User: The target is the DUF4019 domain-containing protein from unclassified Sphingomonas, and the binder is a 75-residue minibinder. Here are the two starting sequences.

Target: MRGWAMAKWAAMFGALALAGCSACEDVPLANKAIDRFHAALNAGQFDPIYAGSAKDMKETTPQPRLVALLAAVHRKLGTFRSGASVGWNDNINPAGHFITINYQAKYEHGPAAENFVYRIDDGHAVLAGYHVNADALILG

Starting binder: GWRVEVEIRDHGGGRWTIILEARNSDAEPRQIPYMQIIIAFDLSDLSEDEARAYVEREAAERRRPFAELAARANQ

This is the structural model for those sequences.
């Protein structure tokens, strides 16, 4: 009875083990990736942000569009100073593993609400989506 | 404080979802007021009764660790 029944249960529990620790590992991974994102943004390294992004990002967003957005954020909002996650969603499914972070950022020239989507791929958070709302982007 | 809810959705065809959600209505502006885990399963190789039992056990087992994670948030 060991092989057949245990293999079936082991496969189900194996998937459970990976899923069961997702938030414990995913949130810290995403938070570190957000720190790297903001450091690259402050350094004006926009093309490297796109180059390191997931296929999900590249399939939906042309490189010039993301780079133009990041350049506008850097120019109009100035230097990123600090921020915090204000909520997250961890989605674990057969098609992919994604963590979404709602982030409240403080930039030199004002606040911004940022939304990050990271694909969790082999223990790495890879940028899959980015959105930003800030008055300074509209008014200035 | 934190309010934790767990929901199970049966999408048919052996596809199931567990949603664990925590909200903190007392969160200060710099604290996280919301977190969610969504786990999707393909259990089409099980009977409906077996799949439901599996998902219900999974949801029950995950509730407490999730609530503990929420309780430690912002500390």
């Amino acid at each position: 009875m060991r092989g057949w029944a245990m293999a079936k249960w082991a496969a189900m529990f194996g998937a459970l083990a990976l899923a069961g620790c997702s938030a414990c590992e995913d949130v810290p991974l995403a938070n570190k990736a957000i720190d790297r994102f903001h450091a690259a943004l402050n350094a004006g390294q926009f093309d490297p942000i796109y180059a390191g992004s997931a296929k999900d990002m590249k399939e939906t967003t042309p490189q010039p569009r993301l780079v133009a957005l990041l350049a506008a954020v850097h120019r109009k909002l100035g230097t990123f100073r600090s921020g915090a996650s204000v909520g997250w969603n961890d989605n674990i499914n057969p098609a992919g593993h994604f963590i979404t972070i709602n982030y409240q950022a403080k930039y030199e020239h004002g606040p911004a609400a940022e939304n990050f989507v990271y694909r969790i791929d082999d223990g790495h958070a890879v940028l899959a989506g980015y959105h930003v709302n800030a008055d300074a982007l509209i008014l200035g | 404080g934190w309010r934790v809810e767990v929901e199970i959705r049966d999408h048919g065809g052996g596809r199931w979802t567990i949603i664990l959600e925590a909200r903190n209505s007392d969160a200060e502006p710099r604290q996280i007021p919301y977190m969610q885990i969504i786990i999707a399963f393909d259990l089409s190789d099980l009977s409906e009764d077996e799949a439901r039992a599996y998902v219900e056990r999974e949801a029950a087992e995950r509730r407490r660790p999730f609530a503990e994670l929420a309780a430690r948030a912002n500390q």

Reply: One caution first: every structure and binding effect discussed here is inferred by computation, and none has been measured.

User: Start with Y34→N plus E58→W on the binder. Does this variant bind the target less well than the current lead, which for now is the starting design?

Reply: Binder Y34 lies in strand 3, where its backbone hydrogen-bonds with the backbone of target W88. Binder E58, on helix 1, has no steady contact with the target. As for the outcome: yes, binding is predicted to be much weaker, so the starting design remains the lead. The model no longer gives a trustworthy placement, so there are no new contacts to read. One inference is that small, polar asparagine suits this spot beside a tryptophan poorly, but the pair doesn't show which substitution does the harm.

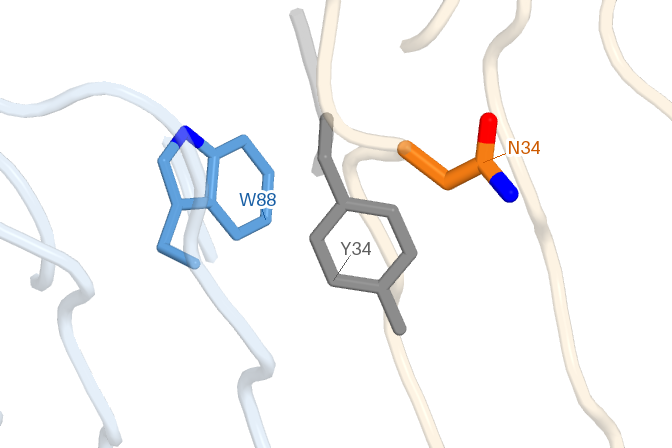
Close-up of Y34→N near target W88, with the old side chain in gray, the new one in orange and the target residue in blue. Each close-up shows one of several predicted models, with close polar atoms joined by dashes; some don't hold up in repeat predictions, and the text doesn't count them.

User: Now Y34→N with I39→M instead. Is that a neutral change as far as binding goes?

Reply: Y34 has the same backbone pairing with target W88 as before. I39, further along strand 3, rests its side chain against target I92. The pair is not neutral: it is predicted to be strongly detrimental, and the lead is unchanged. Again no reliable placement comes out. N34 is common to both variants so far, which makes it a suspect. Since methionine is also greasy, polarity can't be the complaint at position 39, but neither substitution has been tested alone.

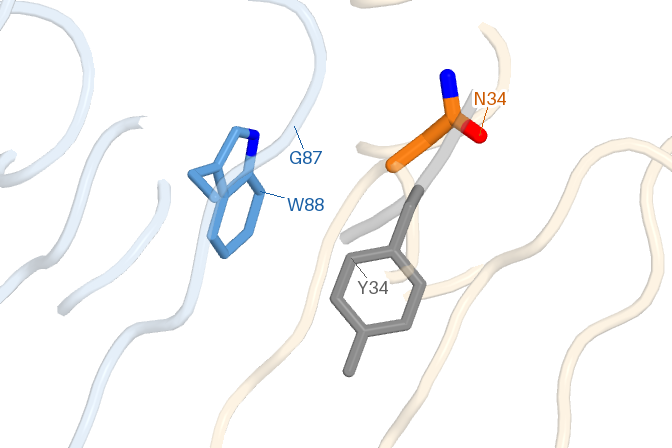
Close-up of Y34→N, laid onto the earlier design's pose, near target G87 and W88.

User: What would you expect if E58→V alone were applied to the binder and then tested against the target?

Reply: E58 is the helix 1 residue with no steady target contact. Expect roughly unchanged binding, according to the predictions, so the lead stays put. V58 does gain a contact with target L16, greasy against greasy, but the gain seems too small to matter. Position 58 looks tolerant of a modest hydrophobic residue, though that says little about the much bulkier tryptophan.

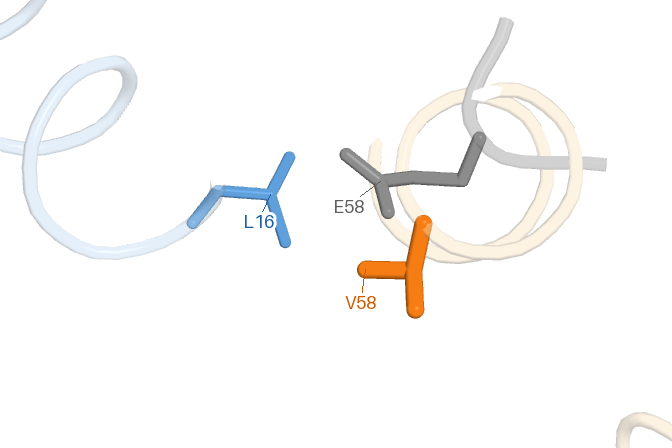
Close-up of E58→V near target L16.

User: For my report I need a short answer on F66→M: what is the expected effect on binding?

Reply: F66 is on helix 1 and makes no steady contact with the target. The substitution is expected to diminish binding, and the lead is kept. The modelled complex loses its confident placement. With no contact to lose, the interface doesn't explain this; perhaps the aromatic ring supports the binder's own fold, but that is a guess.

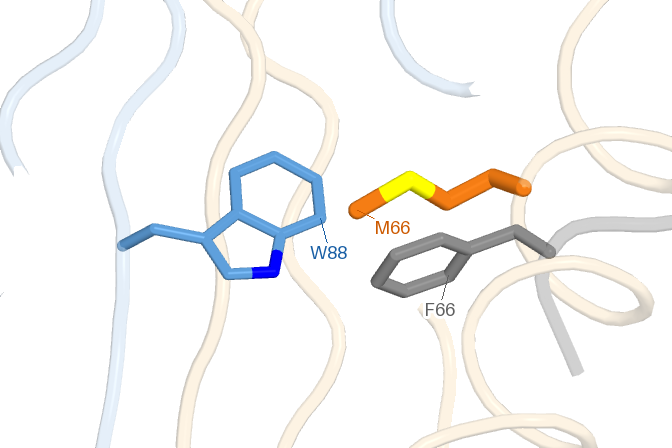
Close-up of F66→M near target W88.

User: I'm tempted to drop I32→R plus A40→G from the panel. Would that mean missing a better binder?

Reply: I32 sits in the loop before strand 3, against target S85. A40, in strand 3, pairs backbone to backbone with target I92 and touches N93. No, you can drop it; binding is predicted to decline, and the lead stands. The model can't place this variant with confidence. Arginine swaps a greasy side chain for a charged one, and glycine removes the small side chain that met N93. Either could plausibly hurt, and the pair leaves them tangled.

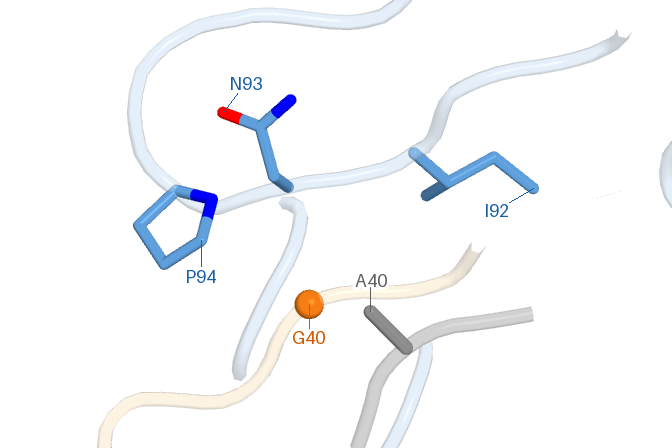
Close-up of A40→G near target I92, N93 and P94.

User: Is binding to the target preserved in the variant with R62→K and L69→S?

Reply: Both residues are on helix 1. R62 only grazes target L16, while L69 sits against target W88. No, binding is predicted to be sharply reduced, and the lead does not change. No dependable placement survives. Lysine keeps arginine's positive charge, whereas serine gives up a greasy side chain facing a tryptophan, so L69→S is the likelier culprit, though that isn't isolated here.

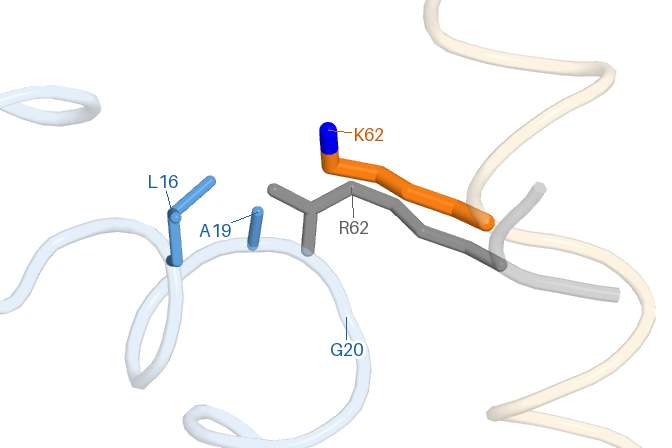
Close-up of R62→K near target L16, A19 and G20.

User: Take R30→G with D42→P. Does it bind the target less well than the current lead?

Reply: R30, in the loop before strand 3, lies close to target K106, so two positive charges face each other. D42, near the end of strand 3, has no steady target contact. No, it is predicted to bind much better, and this variant becomes the new lead. G30 now just grazes target A84. P42 contacts target W9 and P94, and its backbone hydrogen-bonds to W9. Relief from like charges and the added greasy contact both fit the gain, but their shares can't be separated.

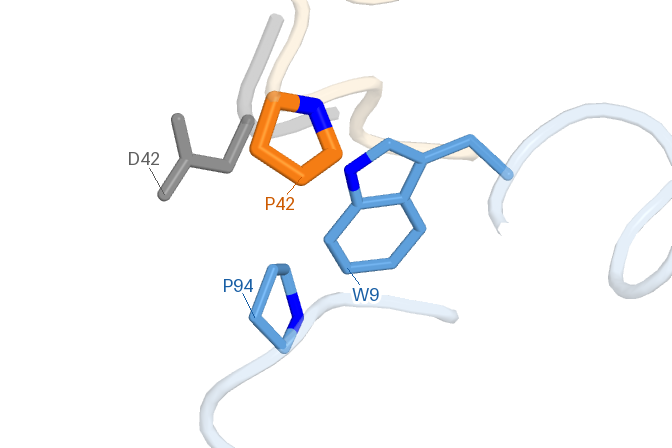
Close-up of D42→P near target W9 and P94.

User: On that new lead, is Q36→H plus L69→Y a neutral change as far as binding goes?

Reply: Q36, in strand 3, pairs through its backbone with target W88 and D90, and its side chain hydrogen-bonds to target N89. L69 now touches target C21, A23 and W88. The change isn't neutral; it is predicted to be detrimental, so the lead with G30 and P42 holds. H36 keeps the backbone pairing and leans on N89 without the hydrogen bond. Y69 touches A23, C24 and W88. Nearby, Y34 loses its backbone pairing with W88, while gaining contact with G87 and a hydrogen bond to N102. Those losses around the strand plausibly outweigh the gains.

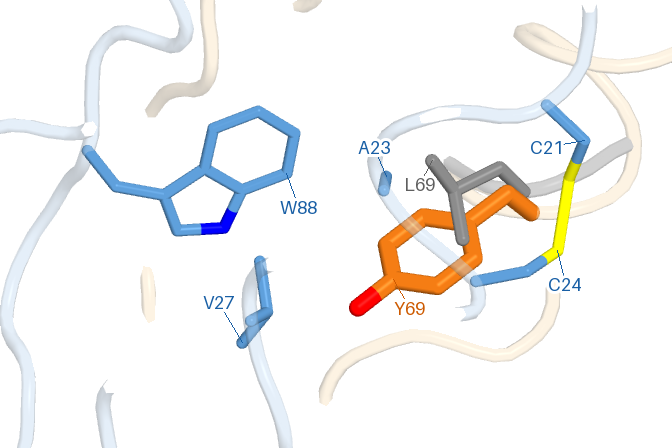
Close-up of L69→Y near target C21, A23, C24, V27 and W88.

User: What would you expect if Y54→F were applied to the binder and then tested against the target?

Reply: Y54 is on helix 1 and brushes lightly against target W9, A10 and F13. Expect roughly unchanged binding, as far as the model can tell, and no change of lead. F54 makes a firmer contact with A10. The two residues differ only by a hydroxyl group, and the prediction suggests that group isn't doing much here.

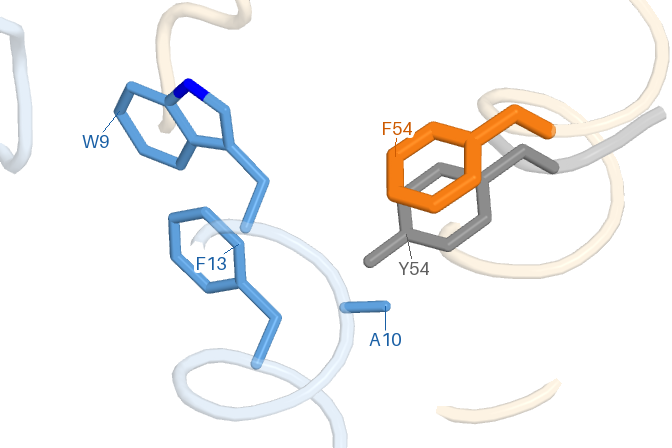
Close-up of Y54→F near target W9, A10 and F13.

User: Another short answer for the report, please: what is the expected effect of Q36→H together with L46→M?

Reply: Q36 has the contacts already described, including the side-chain hydrogen bond to target N89. L46, in a loop, touches target M6. The pair is expected to diminish binding severely; the lead is retained. H36 again keeps its backbone pairing but loses the hydrogen bond to N89, and M46 has no steady contact. Y34 changes just as it did in the other H36 variant, giving up its pairing with W88. Histidine at 36 is thus a shared feature of two weaker variants, but each time it had company.

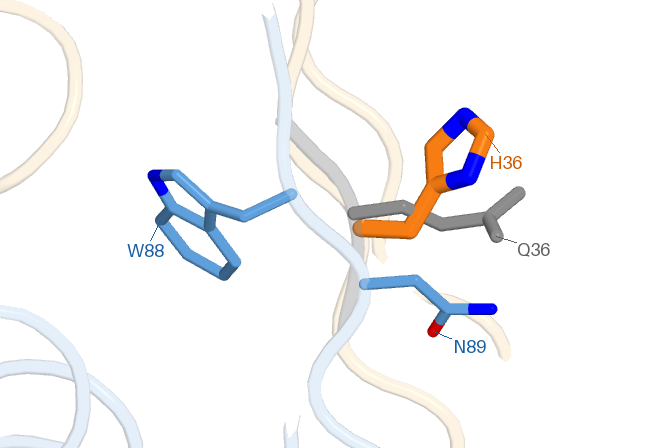
Close-up of Q36→H near target W88 and N89.

User: I'm tempted to drop D45→G plus P65→K from the panel. Would that mean missing a better binder?

Reply: D45 is a loop residue that barely reaches target A5, and P65, on helix 1, has no steady target contact. No, it is predicted to bind about the same, so the lead is not replaced. Neither new residue makes a steady contact. The binder does shift on the target: I32 picks up a contact with V86, while P42 loses P94. That trade, and the minor role of both sites, would fit a flat result.

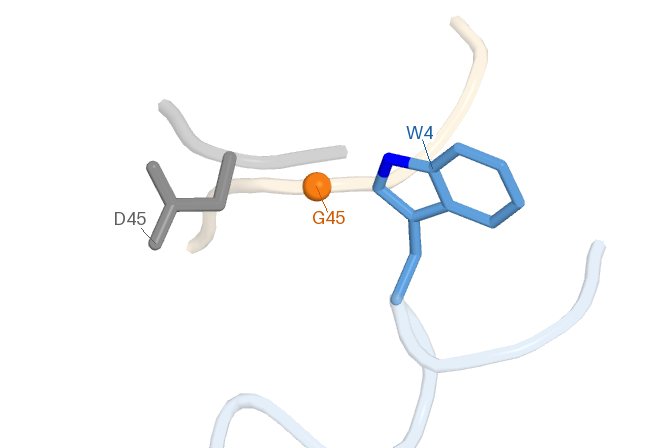
Close-up of D45→G near target W4, with the old binder laid onto the new pose.

User: Is binding to the target preserved in the I32→V variant?

Reply: I32, in the loop before strand 3, rests on target S85. No, it's predicted to be reduced, and the lead carries on unchanged. V32 still touches S85, so the listed contacts don't account for the drop. Valine is slightly smaller than isoleucine, and the lost greasy bulk may matter, but that is only an inference.

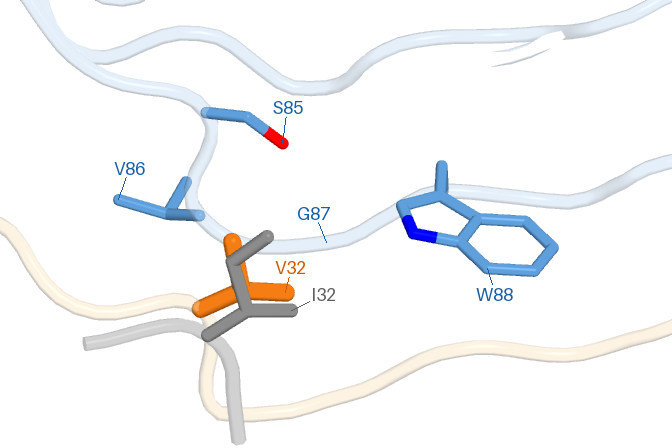
Close-up of I32→V near target S85, V86, G87 and W88.

User: Does the variant with A40→G and P42→K bind the target less well than the current lead?

Reply: A40 pairs through its backbone with target I92 and touches N93. P42 contacts W9 and P94, with a backbone hydrogen bond to W9. Yes, much less well by prediction, and the lead is kept. The model offers no placement worth trusting. Lysine puts a positive charge where a greasy proline met W9 and P94, which is a plausible problem. Yet G40 also appeared in an earlier weaker variant, so the blame can't be assigned.

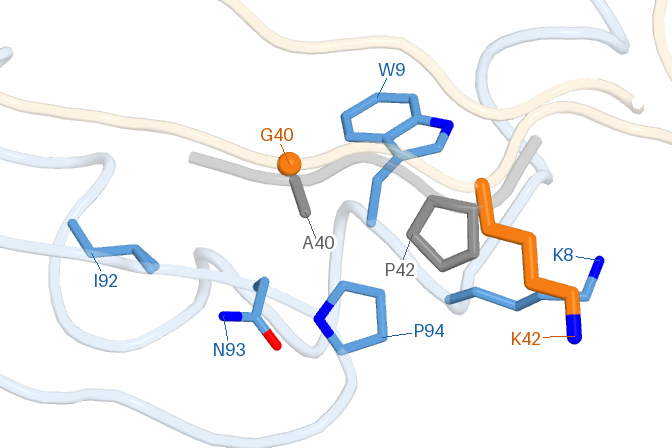
Close-up of A40→G and P42→K near target K8, W9, I92, N93 and P94.

User: Is Y34→F plus I38→Q a neutral change as far as binding goes?

Reply: Y34 pairs backbone to backbone with target W88. I38, also in strand 3, pairs the same way with D90 and I92, and its side chain touches N91. Not neutral: the pair is predicted to be beneficial, and it becomes the new lead. F34 keeps the pairing with W88 and adds a contact with G87. Q38 keeps all its contacts, while neighbouring I37 loses A23. A polar glutamine beside polar N91 is chemically sensible, and phenylalanine stays aromatic, but these modest contact changes don't fully explain the gain or say which substitution earns it.

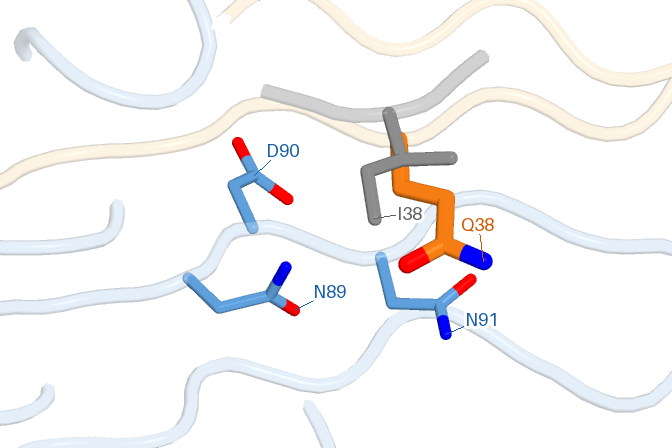
Close-up of I38→Q near target N89, D90 and N91.

User: What would you expect if P33→S were applied to this lead and then tested against the target?

Reply: P33 sits in the loop just before strand 3, with its ring against target V86. Expect much stronger binding, if the model is right; this variant takes over as lead. S33 pairs backbone to backbone with V86. I32 also gains a contact with V86, while P42 loses its firm contact with P94 and Y54 loses M6. Proline is poorly suited to backbone pairing, so its removal probably lets the binder pair with one more target residue. As a lone substitution, P33→S gets the credit.

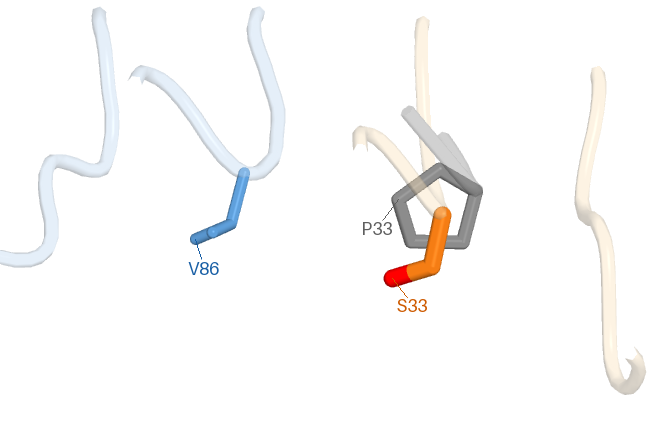
Close-up of P33→S near target V86.

User: For the report, in brief: what is the expected effect of F41→Y with P42→E?

Reply: F41, in strand 3, has no steady target contact, and P42 now only skims target P94. The pair is expected to have no real effect on binding, so S33 and the rest of the lead stay as they are. Y41 still finds nothing steady to touch, while E42 makes a firmer contact with P94. An acidic residue seems tolerable at 42 in this setting, perhaps because the proline was contributing little by this point.

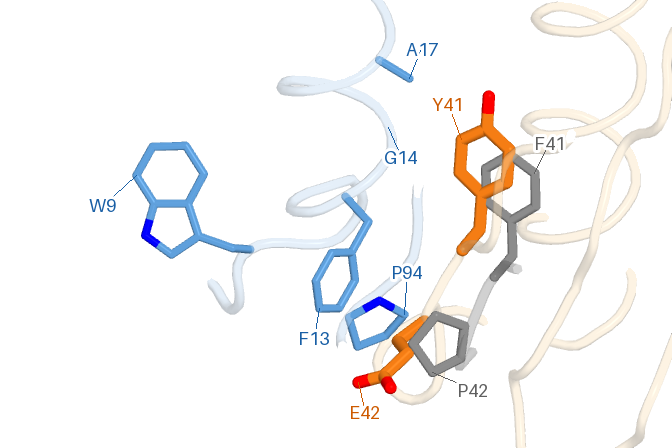
Close-up of F41→Y and P42→E near target W9, F13, G14, A17 and P94.

User: I'm tempted to drop F41→Y plus E61→I from the panel. Would that mean missing a better binder?

Reply: F41 has no steady target contact, and neither does E61 on helix 1. No, the variant is predicted to bind about the same, and the lead is not displaced. Y41 now touches target F13, aromatic to aromatic, and I61 just grazes A17. Contacts this peripheral apparently add little to the modelled affinity.

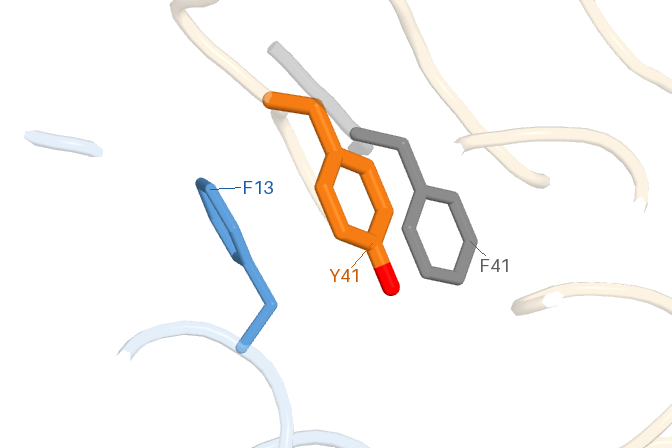
Close-up of F41→Y near target F13.

User: Is binding to the target preserved in the variant with F41→M and F66→L?

Reply: F41 again starts without a steady contact, and F66, on helix 1, grazes target W88. Yes, it's essentially preserved in the predictions, with no new lead. M41 skims W9, and L66 brushes W88 much as phenylalanine did. Elsewhere, the S33 side chain hydrogen-bonds to the backbone of V86, and F34 contacts G87 and W88. These extras bring no predicted gain. Leucine at 66 passes here, whereas methionine alone looked harmful in the starting design; the background differs, so the two aren't directly comparable.

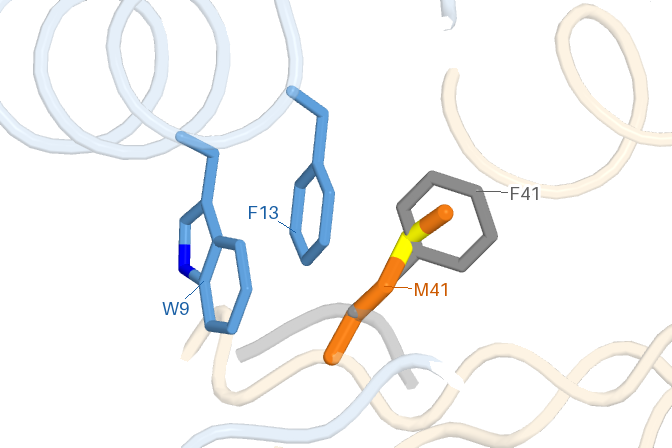
Close-up of F41→M near target W9 and F13.

User: Does the L69→F variant bind the target less well than the current lead?

Reply: L69, on helix 1, touches target C24 and W88. Yes, less well, according to the prediction, and the lead survives. F69 has no steady target contact, and the binder shifts in place. S33 gains a side-chain hydrogen bond to the V86 backbone, and F34 contacts G87 and W88, but these don't make up the loss. The larger, aromatic side chain probably doesn't fit where leucine did.

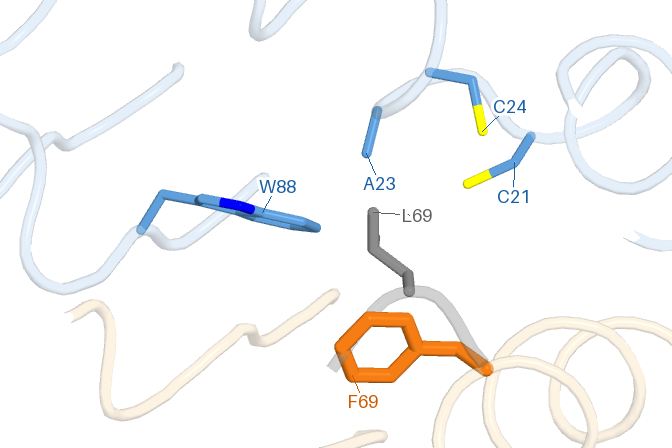
Close-up of L69→F near target C21, A23, C24 and W88.

User: That was the last variant. Which design is best overall, and what does it carry?

Reply: The best is the lead that P33→S produced. Relative to the start it carries R30→G, P33→S, Y34→F, I38→Q and D42→P, and it is predicted to bind far better than the starting design, with a confidently modelled interface.

Final binder: GWRVEVEIRDHGGGRWTIILEARNSDAEPGQISFMQIQIAFPLSDLSEDEARAYVEREAAERRRPFAELAARANQ

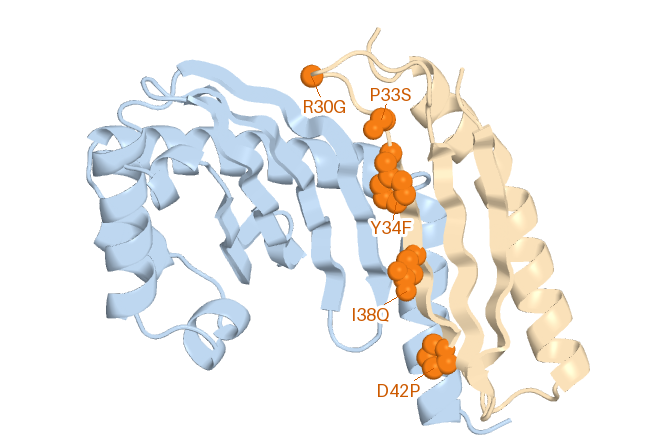
The whole final complex, with the target in pale blue, the binder in pale orange and the side chains that differ from the start as orange spheres.

User: So what does this target want from a binder?

Reply: Above all, the predictions favor a strand that pairs with the target's exposed edge from V86 to I92. In the final design, binder positions 33, 34, 36, 38 and 40 carry that backbone pairing. Position 33 should be free to pair: serine there is the clearest single gain, and proline is best avoided.

Side chains then tune the strand. Position 34 favors an aromatic residue; phenylalanine came with a gain, though alongside Q38, and both asparagine variants fell far behind, though never alone. Glutamine suits 36, where it hydrogen-bonds to N89, and histidine is a doubtful replacement. Glutamine at 38 is compatible with N91. Alanine at 40 is the safer choice, since glycine appeared only in weaker variants, always with a partner.

Greasy contacts flank the strand. Keep isoleucine at 32, because even valine alone is predicted to cost binding. Keep leucine at 69, beside C24 and W88: phenylalanine alone is worse, and tyrosine and serine did poorly in combination. I37 and M35 also touch W88, but neither was varied.

Around the edges, avoid a positive charge at 30, near K106, although the evidence for glycine there is shared with P42. At 42, proline came with a large gain and glutamate was later tolerated beside Y41, while lysine is suspect, having failed together with G40. Positions 41, 45, 54, 58, 61 and 65 accepted the modest changes tried, so they offer freedom but little predicted gain. Position 66 calls for more care: it barely touches the target, yet methionine there was predicted to weaken binding.